# Antibody Fv design against 50S ribosomal protein L17

Target, 50S ribosomal protein L17 from Saganbacteria: MRHKRKLKKLGRPTDQRLALLRDGVLALIKYGKIKTTVTRAKEIRKMAEKLLTLGKKGTVASRREAYKKLGDRDSVGKLFEIASRFAERNGGFTRQTKIGVRRGDAVAIASIEFVD

Starting Fv, numbered sequentially along each chain: VH: DVQLQESGPSLVKPSQTLSLTCSVTGDSRGIQRLSWIRKFPGNRLEYMGYVSSRGRAYYNPSLKSRISITRDTSKNQYYLDLNSVTTEDTATYYCANLFYDYWGQGTLVTVSA VL: DIVLTQSPATLSVTPGNSVSLSCRASQSIYQYMHWYQQKSHESPRLLIKYTTERESGIPSRFSGSGSGTDFTLSINSVETEDFGMYFCQQVKSGLYTFGGGTKLEIK

Backbone model:
Amino acid sequence: MRHKRKLKKLGRPTDQRLALLRDGVLALIKYGKIKTTVTRAKEIRKMAEKLLTLGKKGTVASRREAYKKLGDRDSVGKLFEIASRFAERNGGFTRQTKIGVRRGDAVAIASIEFVD
Amino acid sequence: DVQLQESGPSLVKPSQTLSLTCSVTGDSRGIQRLSWIRKFPGNRLEYMGYVSSRGRAYYNPSLKSRISITRDTSKNQYYLDLNSVTTEDTATYYCANLFYDYWGQGTLVTVSA
Amino acid sequence: DIVLTQSPATLSVTPGNSVSLSCRASQSIYQYMHWYQQKSHESPRLLIKYTTERESGIPSRFSGSGSGTDFTLSINSVETEDFGMYFCQQVKSGLYTFGGGTKLEIK
């Protein structure tokens, strides 16, 4: 066994958390709305808002930076098209709504979606 | 994946309202915005407007006084109403999703007396 | 409004030759340009998105280039199935306007 055991998996590092956040943002781009825990929703929303601000620039450099964060070319294209709809808005591109708690562990659940 | 199909009358008289339906089948979650586009006999395309997943619409200013785009989520249907039509509204009408990778087959609507 | 001007209006070509289709925007649209192919009695087919990104399933003989106000769709070694109408579309803001189209026809 590598010395990445349960202590390591109990403290499993930033890489796993970043991957989960990226996957959440990718799903938000694809579907326009997602459900997740309130805590995770806050982080996904923060990342999505930064990416949308980047997408509003619409430059080759901003597309490259977005690709570094998303790792998926098709999703970068979709993000930039979504961003083009917010030309006159400075921030506040997403809405988070608390929708309940999960029965098993009572964790607060929220939805995130793009505003109109 | 998603399939889109336009339906409605093929002939409308001048001054009447043109009403079309776009029916969505398949994974409707991929429809974040549903757009209406038309192609005139001279092959010119015109973006007419869209309605969002929350029901908010955006219209081409040239059509704004006579166009309405709405939806019924329980039926997975989207609607185009164009009032007071003239022969200049004769066109093939298409619905398309947000990313324009899914288009309906198009429906030809002729406006004549 | 952002106006897109496509040229030429008609382009006659012998299969096997290469062509370039032009689209010019009235103001900068950065990289927010899409290209479509439309054959008779068919829906528009997305070819190129965001100036250079080929849509899945589109042959590699199609490519896009440009930025700002000047954009080009290139078709290397035109095949008989490529004849039809080609449209550019801006997706930067407001009305997502289309160009007037270029008809690609057999010479």

All structures here are computed, so every effect on binding is a prediction rather than a measurement.

## Heavy-chain R33W and S52Y, light-chain K92E

Predicted binding is essentially unchanged by these swaps. In CDR-H1, W33 rests against target I82, removing an arginine that sat beside the like-charged target R85. In CDR-H2, Y52 trades a hydrogen bond to target D116 for one to the F114 backbone and covers F114 through D116. Light-chain position 92 only grazes target S84 with either charge. The starting design remains the current lead.

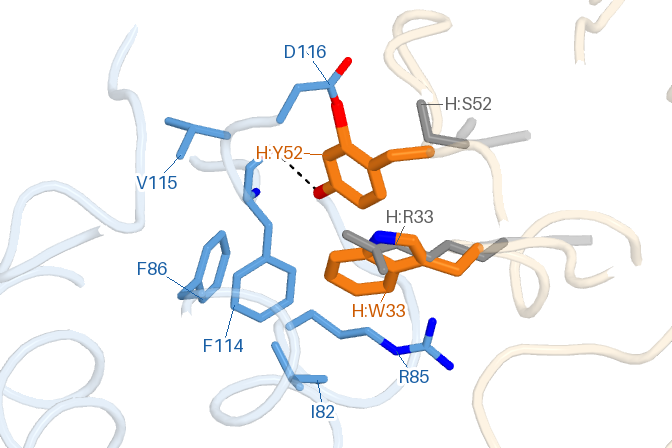
Heavy-chain S52Y and R33W near target I82, R85, F114 and D116, with old side chains gray, new ones orange and target residues blue. These views use one predicted model apiece and draw its polar contacts as dashes; the discussion ignores those that don't recur across predictions.

## Heavy-chain Y100G

This candidate ranks lower and is dropped. It has no reliable pose, although the CDR-H3 tyrosine only brushed target E81. So little contact does not explain the loss; glycine may make the loop too flexible.

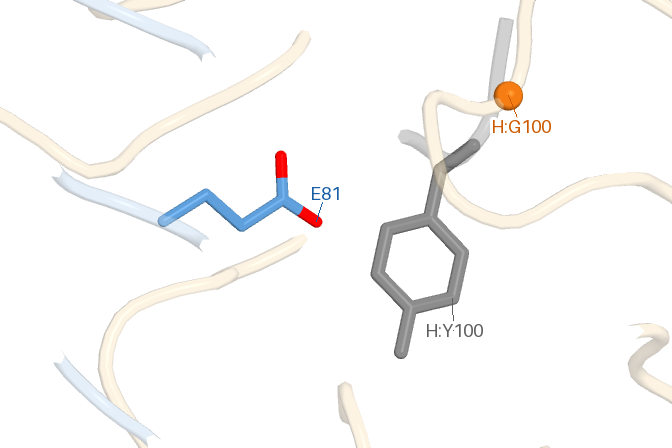
Heavy-chain Y100G beside target E81.

## Heavy-chain R29N

The swap is predicted to weaken binding sharply and is not kept. In CDR-H1, R29 lies against target Y31, whereas the asparagine candidate finds no dependable pose. Arginine's long, cationic side chain suits an aromatic ring, and asparagine probably cannot replace it.

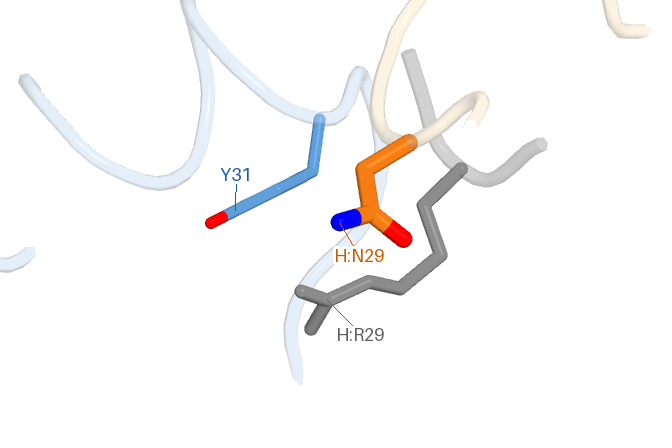
Heavy-chain R29N near target Y31, overlaid on the earlier design's pose.

## Heavy-chain L98F

Predicted binding is improved, making this candidate the current lead. The CDR-H3 leucine touched only target R85, while phenylalanine also reaches E81 and I82. The larger ring likely covers this helix face better, outweighing lost packing between heavy-chain R54 and target E113.

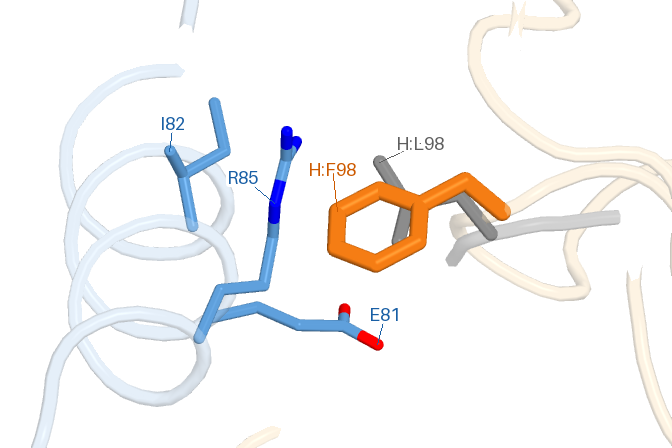
Heavy-chain L98F with target E81, I82 and R85.

## Heavy-chain R29F and F99N

The pair ranks far lower and is discarded. In the current lead, heavy-chain R29 packs against and hydrogen-bonds to target Y31, while F99 in CDR-H3 covers target K78 and I82. The candidate's pose is uncertain. Losing R29 was costly on its own, so F99N cannot be singled out.

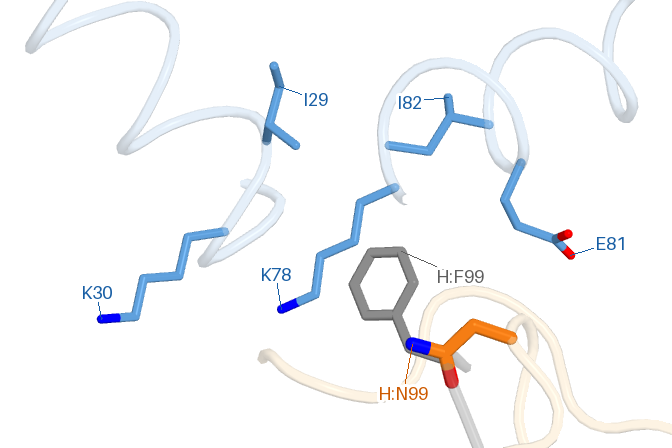
Heavy-chain F99N near target K78, E81 and I82.

## Heavy-chain Q32D, light-chain Y32H

These swaps are predicted to destabilize the complex severely, so the current lead stays. Heavy-chain Q32 in CDR-H1 hydrogen-bonds to the backbone of target I29 and K30. Light-chain Y32 in CDR-L1 bonds to the backbone of target G55 and F80 and leans on F80 and S84. No trustworthy pose emerges after the swaps. Aspartate may sit poorly near backbone carbonyls, and histidine may be too polar beside F80, but the effects cannot be separated.

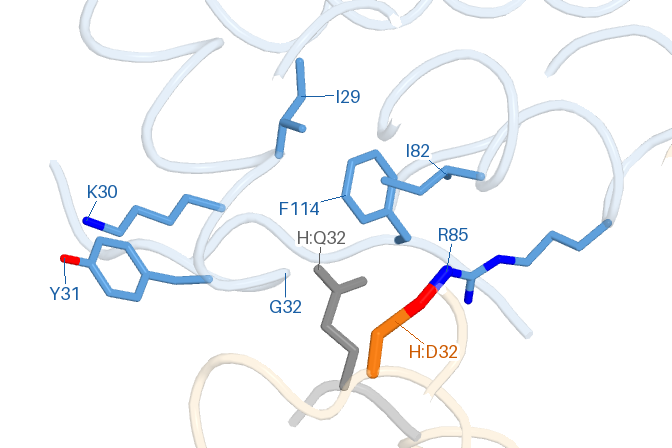
Heavy-chain Q32D near target I29, K30, Y31 and G32.

## Heavy-chain Q32Y, light-chain Y32L and S93N

This candidate ranks higher and becomes the current lead. Heavy-chain Y32 gives up the glutamine's backbone bonds, keeps contact with target G32 and bonds to the F114 backbone instead. Light-chain L32 loses the tyrosine's hydrogen bonds and settles against target E81. In CDR-L3, position 93 previously had no steady contact, but N93 makes a backbone hydrogen bond to target S84 as light-chain V91 loses its own. The old bonds at both positions 32 thus appear replaceable, though no single swap earns the credit.

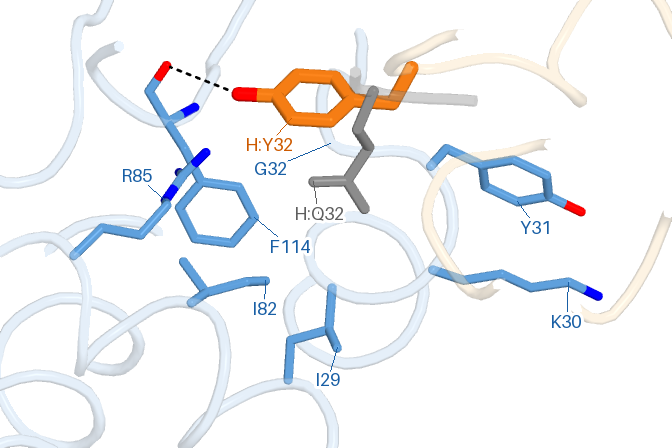
Heavy-chain Q32Y among target I29, K30, G32 and F114.

## Heavy-chain R29Y and R54Y, light-chain N93S

Predicted binding is greatly reduced, and none of the swaps is kept. They remove the arginine on target Y31, the CDR-H2 arginine that forms salt bridges with target E113 and D116, and the asparagine at target S84. The resulting pose is unreliable. Tyrosine cannot pair with those acids as R54 does, which may add to the cost of losing R29.

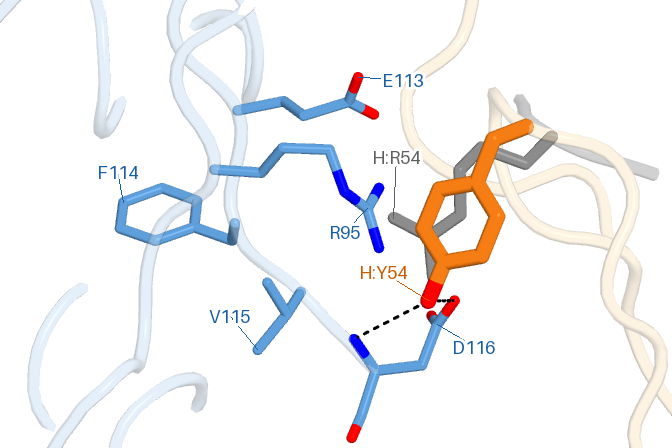
Heavy-chain R54Y near target R95, E113 and D116.

## Heavy-chain R29Y and S53T, light-chain N93Y

The candidate ranks lower and is set aside. Heavy-chain Y29 still lies against target Y31 but lacks the arginine's hydrogen bond, suggesting that ring contact alone is not enough. In CDR-H2, T53 loses the serine's faint contact with target E113. Light-chain Y93 loses the bond to target S84, and light-chain Q31 loses its bond to target R63. Any of these could contribute.

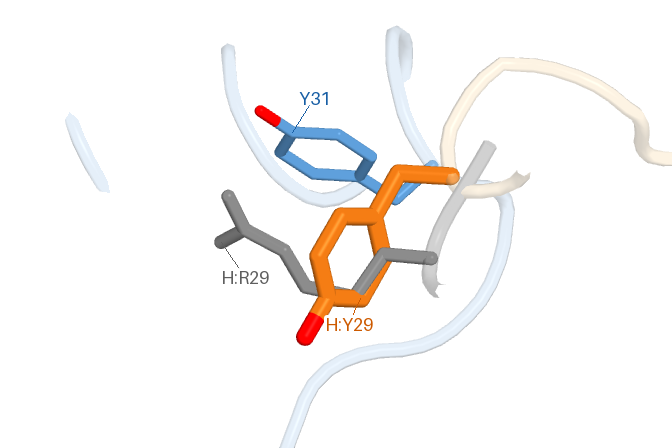
Heavy-chain R29Y beside target Y31.

## Heavy-chain S52Y and D101E

Together these swaps are predicted to strengthen binding, and both enter the current lead. Y52 replaces the serine's bond to target D116 with one to R85 and packs against both residues. In CDR-H3, D101 had no steady partner, whereas the longer E101 forms a salt bridge with target K78, despite approaching the acidic D74. S52Y appeared earlier in a candidate with no net gain, so the salt bridge may matter more.

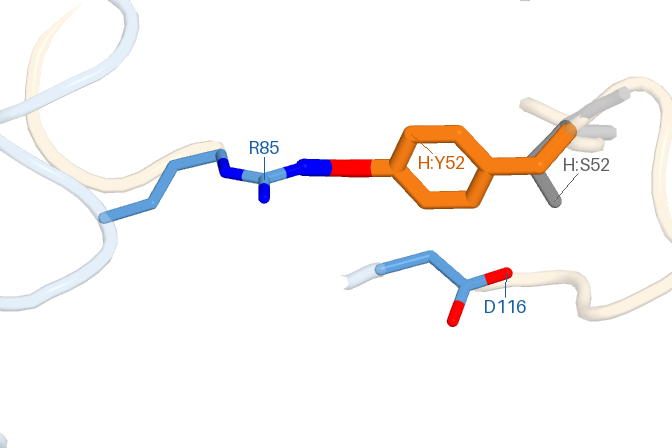
Heavy-chain S52Y with target R85 and D116.

## Heavy-chain D27I

Predicted binding is about the same, and the current lead keeps D27. This CDR-H1 aspartate only skims target Y31, and isoleucine makes no lasting contact, so the position appears peripheral.

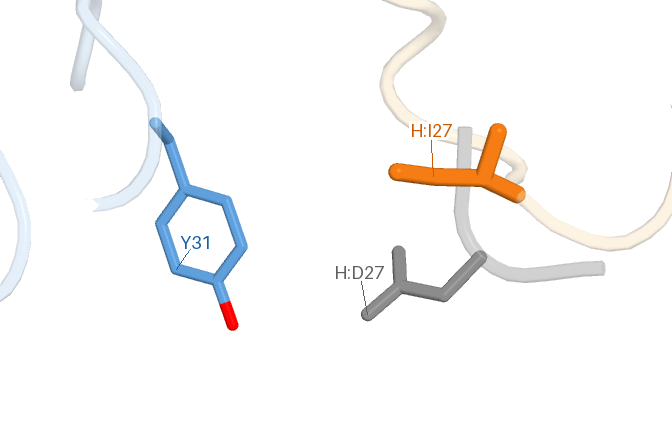
Heavy-chain D27I near target Y31.

## Heavy-chain G30I, light-chain Q31F and T52D

The three swaps are predicted to stabilize the complex and are carried forward. Heavy-chain I30 packs against target Y31, which glycine hardly reached. Light-chain F31 in CDR-L1 gives up a hydrogen bond to target R63 but rests against both R63 and F80. In CDR-L2, D52 replaces a threonine with no steady contact and forms salt bridges with target R63 and R73, while light-chain E53 also pairs with R63. Added nonpolar contact and charge matching are both plausible sources of the gain.

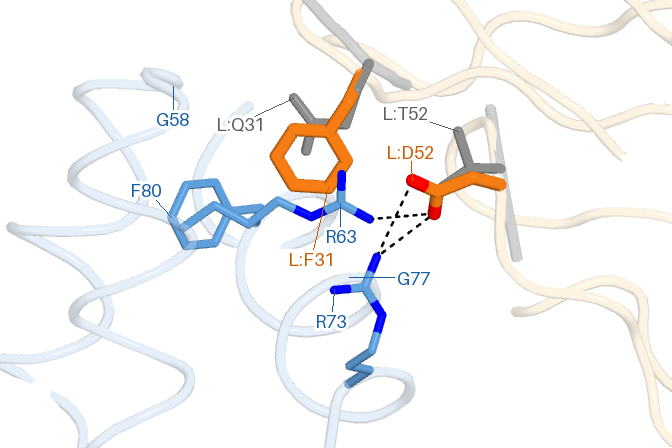
Light-chain Q31F and T52D near target R63, R73 and F80.

## Heavy-chain R33Y and F99G, light-chain I29V

This candidate ranks about level with the current lead and is not adopted. Heavy-chain Y33 packs against target R85, which the arginine only grazed, while G99 loses the ring's contact with target K78 and E81. Light-chain position 29 in CDR-L1 has no steady contact either way. Heavy-chain R29 and Y52 lose hydrogen bonds, but heavy-chain Y32 and Y50 gain contacts, so the changes may cancel.

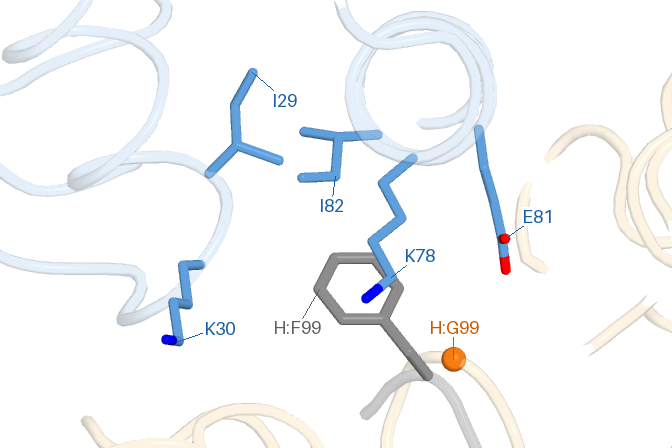
Heavy-chain F99G near target K78, E81 and I82.

## Heavy-chain Y52S and Y100F

The ranking hardly moves, and the current lead stands. S52 loses the tyrosine's contacts with target R85 and barely reaches D116, while heavy-chain Y58 loses its bond to the D116 backbone. Position 100 has no steady contact with either ring. Y52 therefore looks dispensable, and tolerance of F100 fits a role for the ring in supporting the loop.

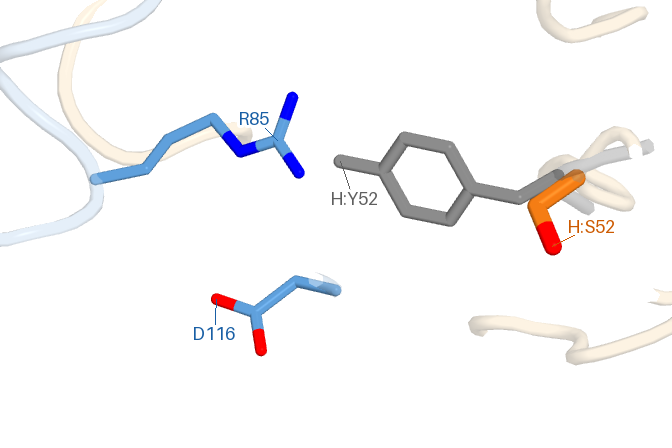
Heavy-chain Y52S with target R85 and D116.

## Heavy-chain F98R and F99W, light-chain Y50L

These swaps rank far lower and are rejected. Heavy-chain R98 keeps contact with target I82 and bonds to the I29 backbone, but puts a positive charge against K78. W99 adds target G77 to the contacts with K78 and E81. In CDR-L2, L50 loses the tyrosine's packing on target K78 and E81 and its hydrogen bond to E81. The salt bridge from light-chain D52 to target R73 and the bond from heavy-chain R29 to target Y31 also disappear. Charge repulsion and the missing tyrosine are both possible causes.

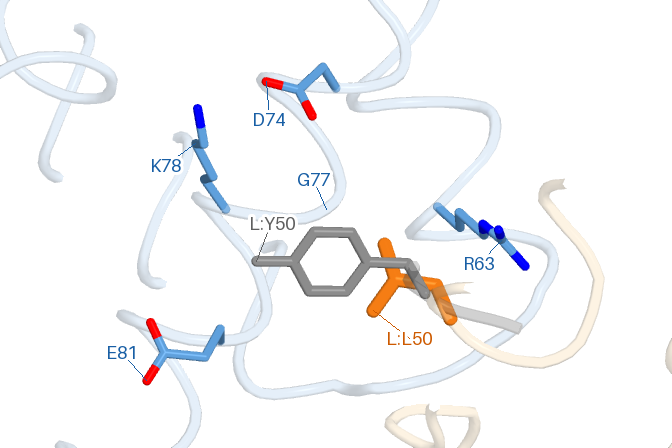
Light-chain Y50L near target G77, K78 and E81.

## What the predictions favor

The best design ranks far higher than the start and has a confidently modeled interface. It carries heavy-chain G30I, Q32Y, S52Y, L98F and D101E, and light-chain Q31F, Y32L, T52D and S93N.

Final sequence: VH: DVQLQESGPSLVKPSQTLSLTCSVTGDSRIIYRLSWIRKFPGNRLEYMGYVYSRGRAYYNPSLKSRISITRDTSKNQYYLDLNSVTTEDTATYYCANFFYEYWGQGTLVTVSA VL: DIVLTQSPATLSVTPGNSVSLSCRASQSIYFLMHWYQQKSHESPRLLIKYTDERESGIPSRFSGSGSGTDFTLSINSVETEDFGMYFCQQVKNGLYTFGGGTKLEIK

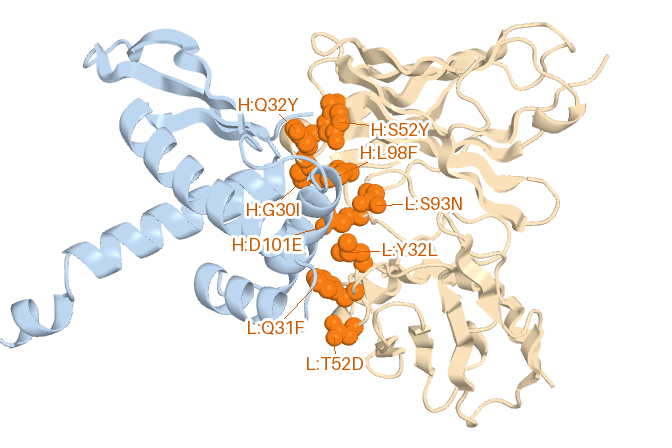
The final complex, with the target pale blue, the Fv pale orange and side chains that differ from the start as orange spheres.

The predictions favor arginine at heavy-chain 29, joined on target Y31 by the bulky I30 and Y32. Along the target helix from G77 to R85, they favor aromatic and nonpolar side chains: heavy-chain F98 and light-chain F31, L32 and Y50. Light-chain N93 adds a backbone bond to target S84.

Charges are best matched locally. Light-chain D52 and E53 meet target R63 and R73, and heavy-chain E101 meets K78, while light-chain K49 and heavy-chain R54 pair with target D74 and E113. Heavy-chain 27, 33, 52 and 99 appear more tolerant, at least in some combinations.

The clearest swaps to avoid are replacing heavy-chain R29 and putting glycine at heavy-chain 100. Heavy-chain Q32D, R54Y and F98R and light-chain Y32H and Y50L also look risky, though each appears only alongside other swaps.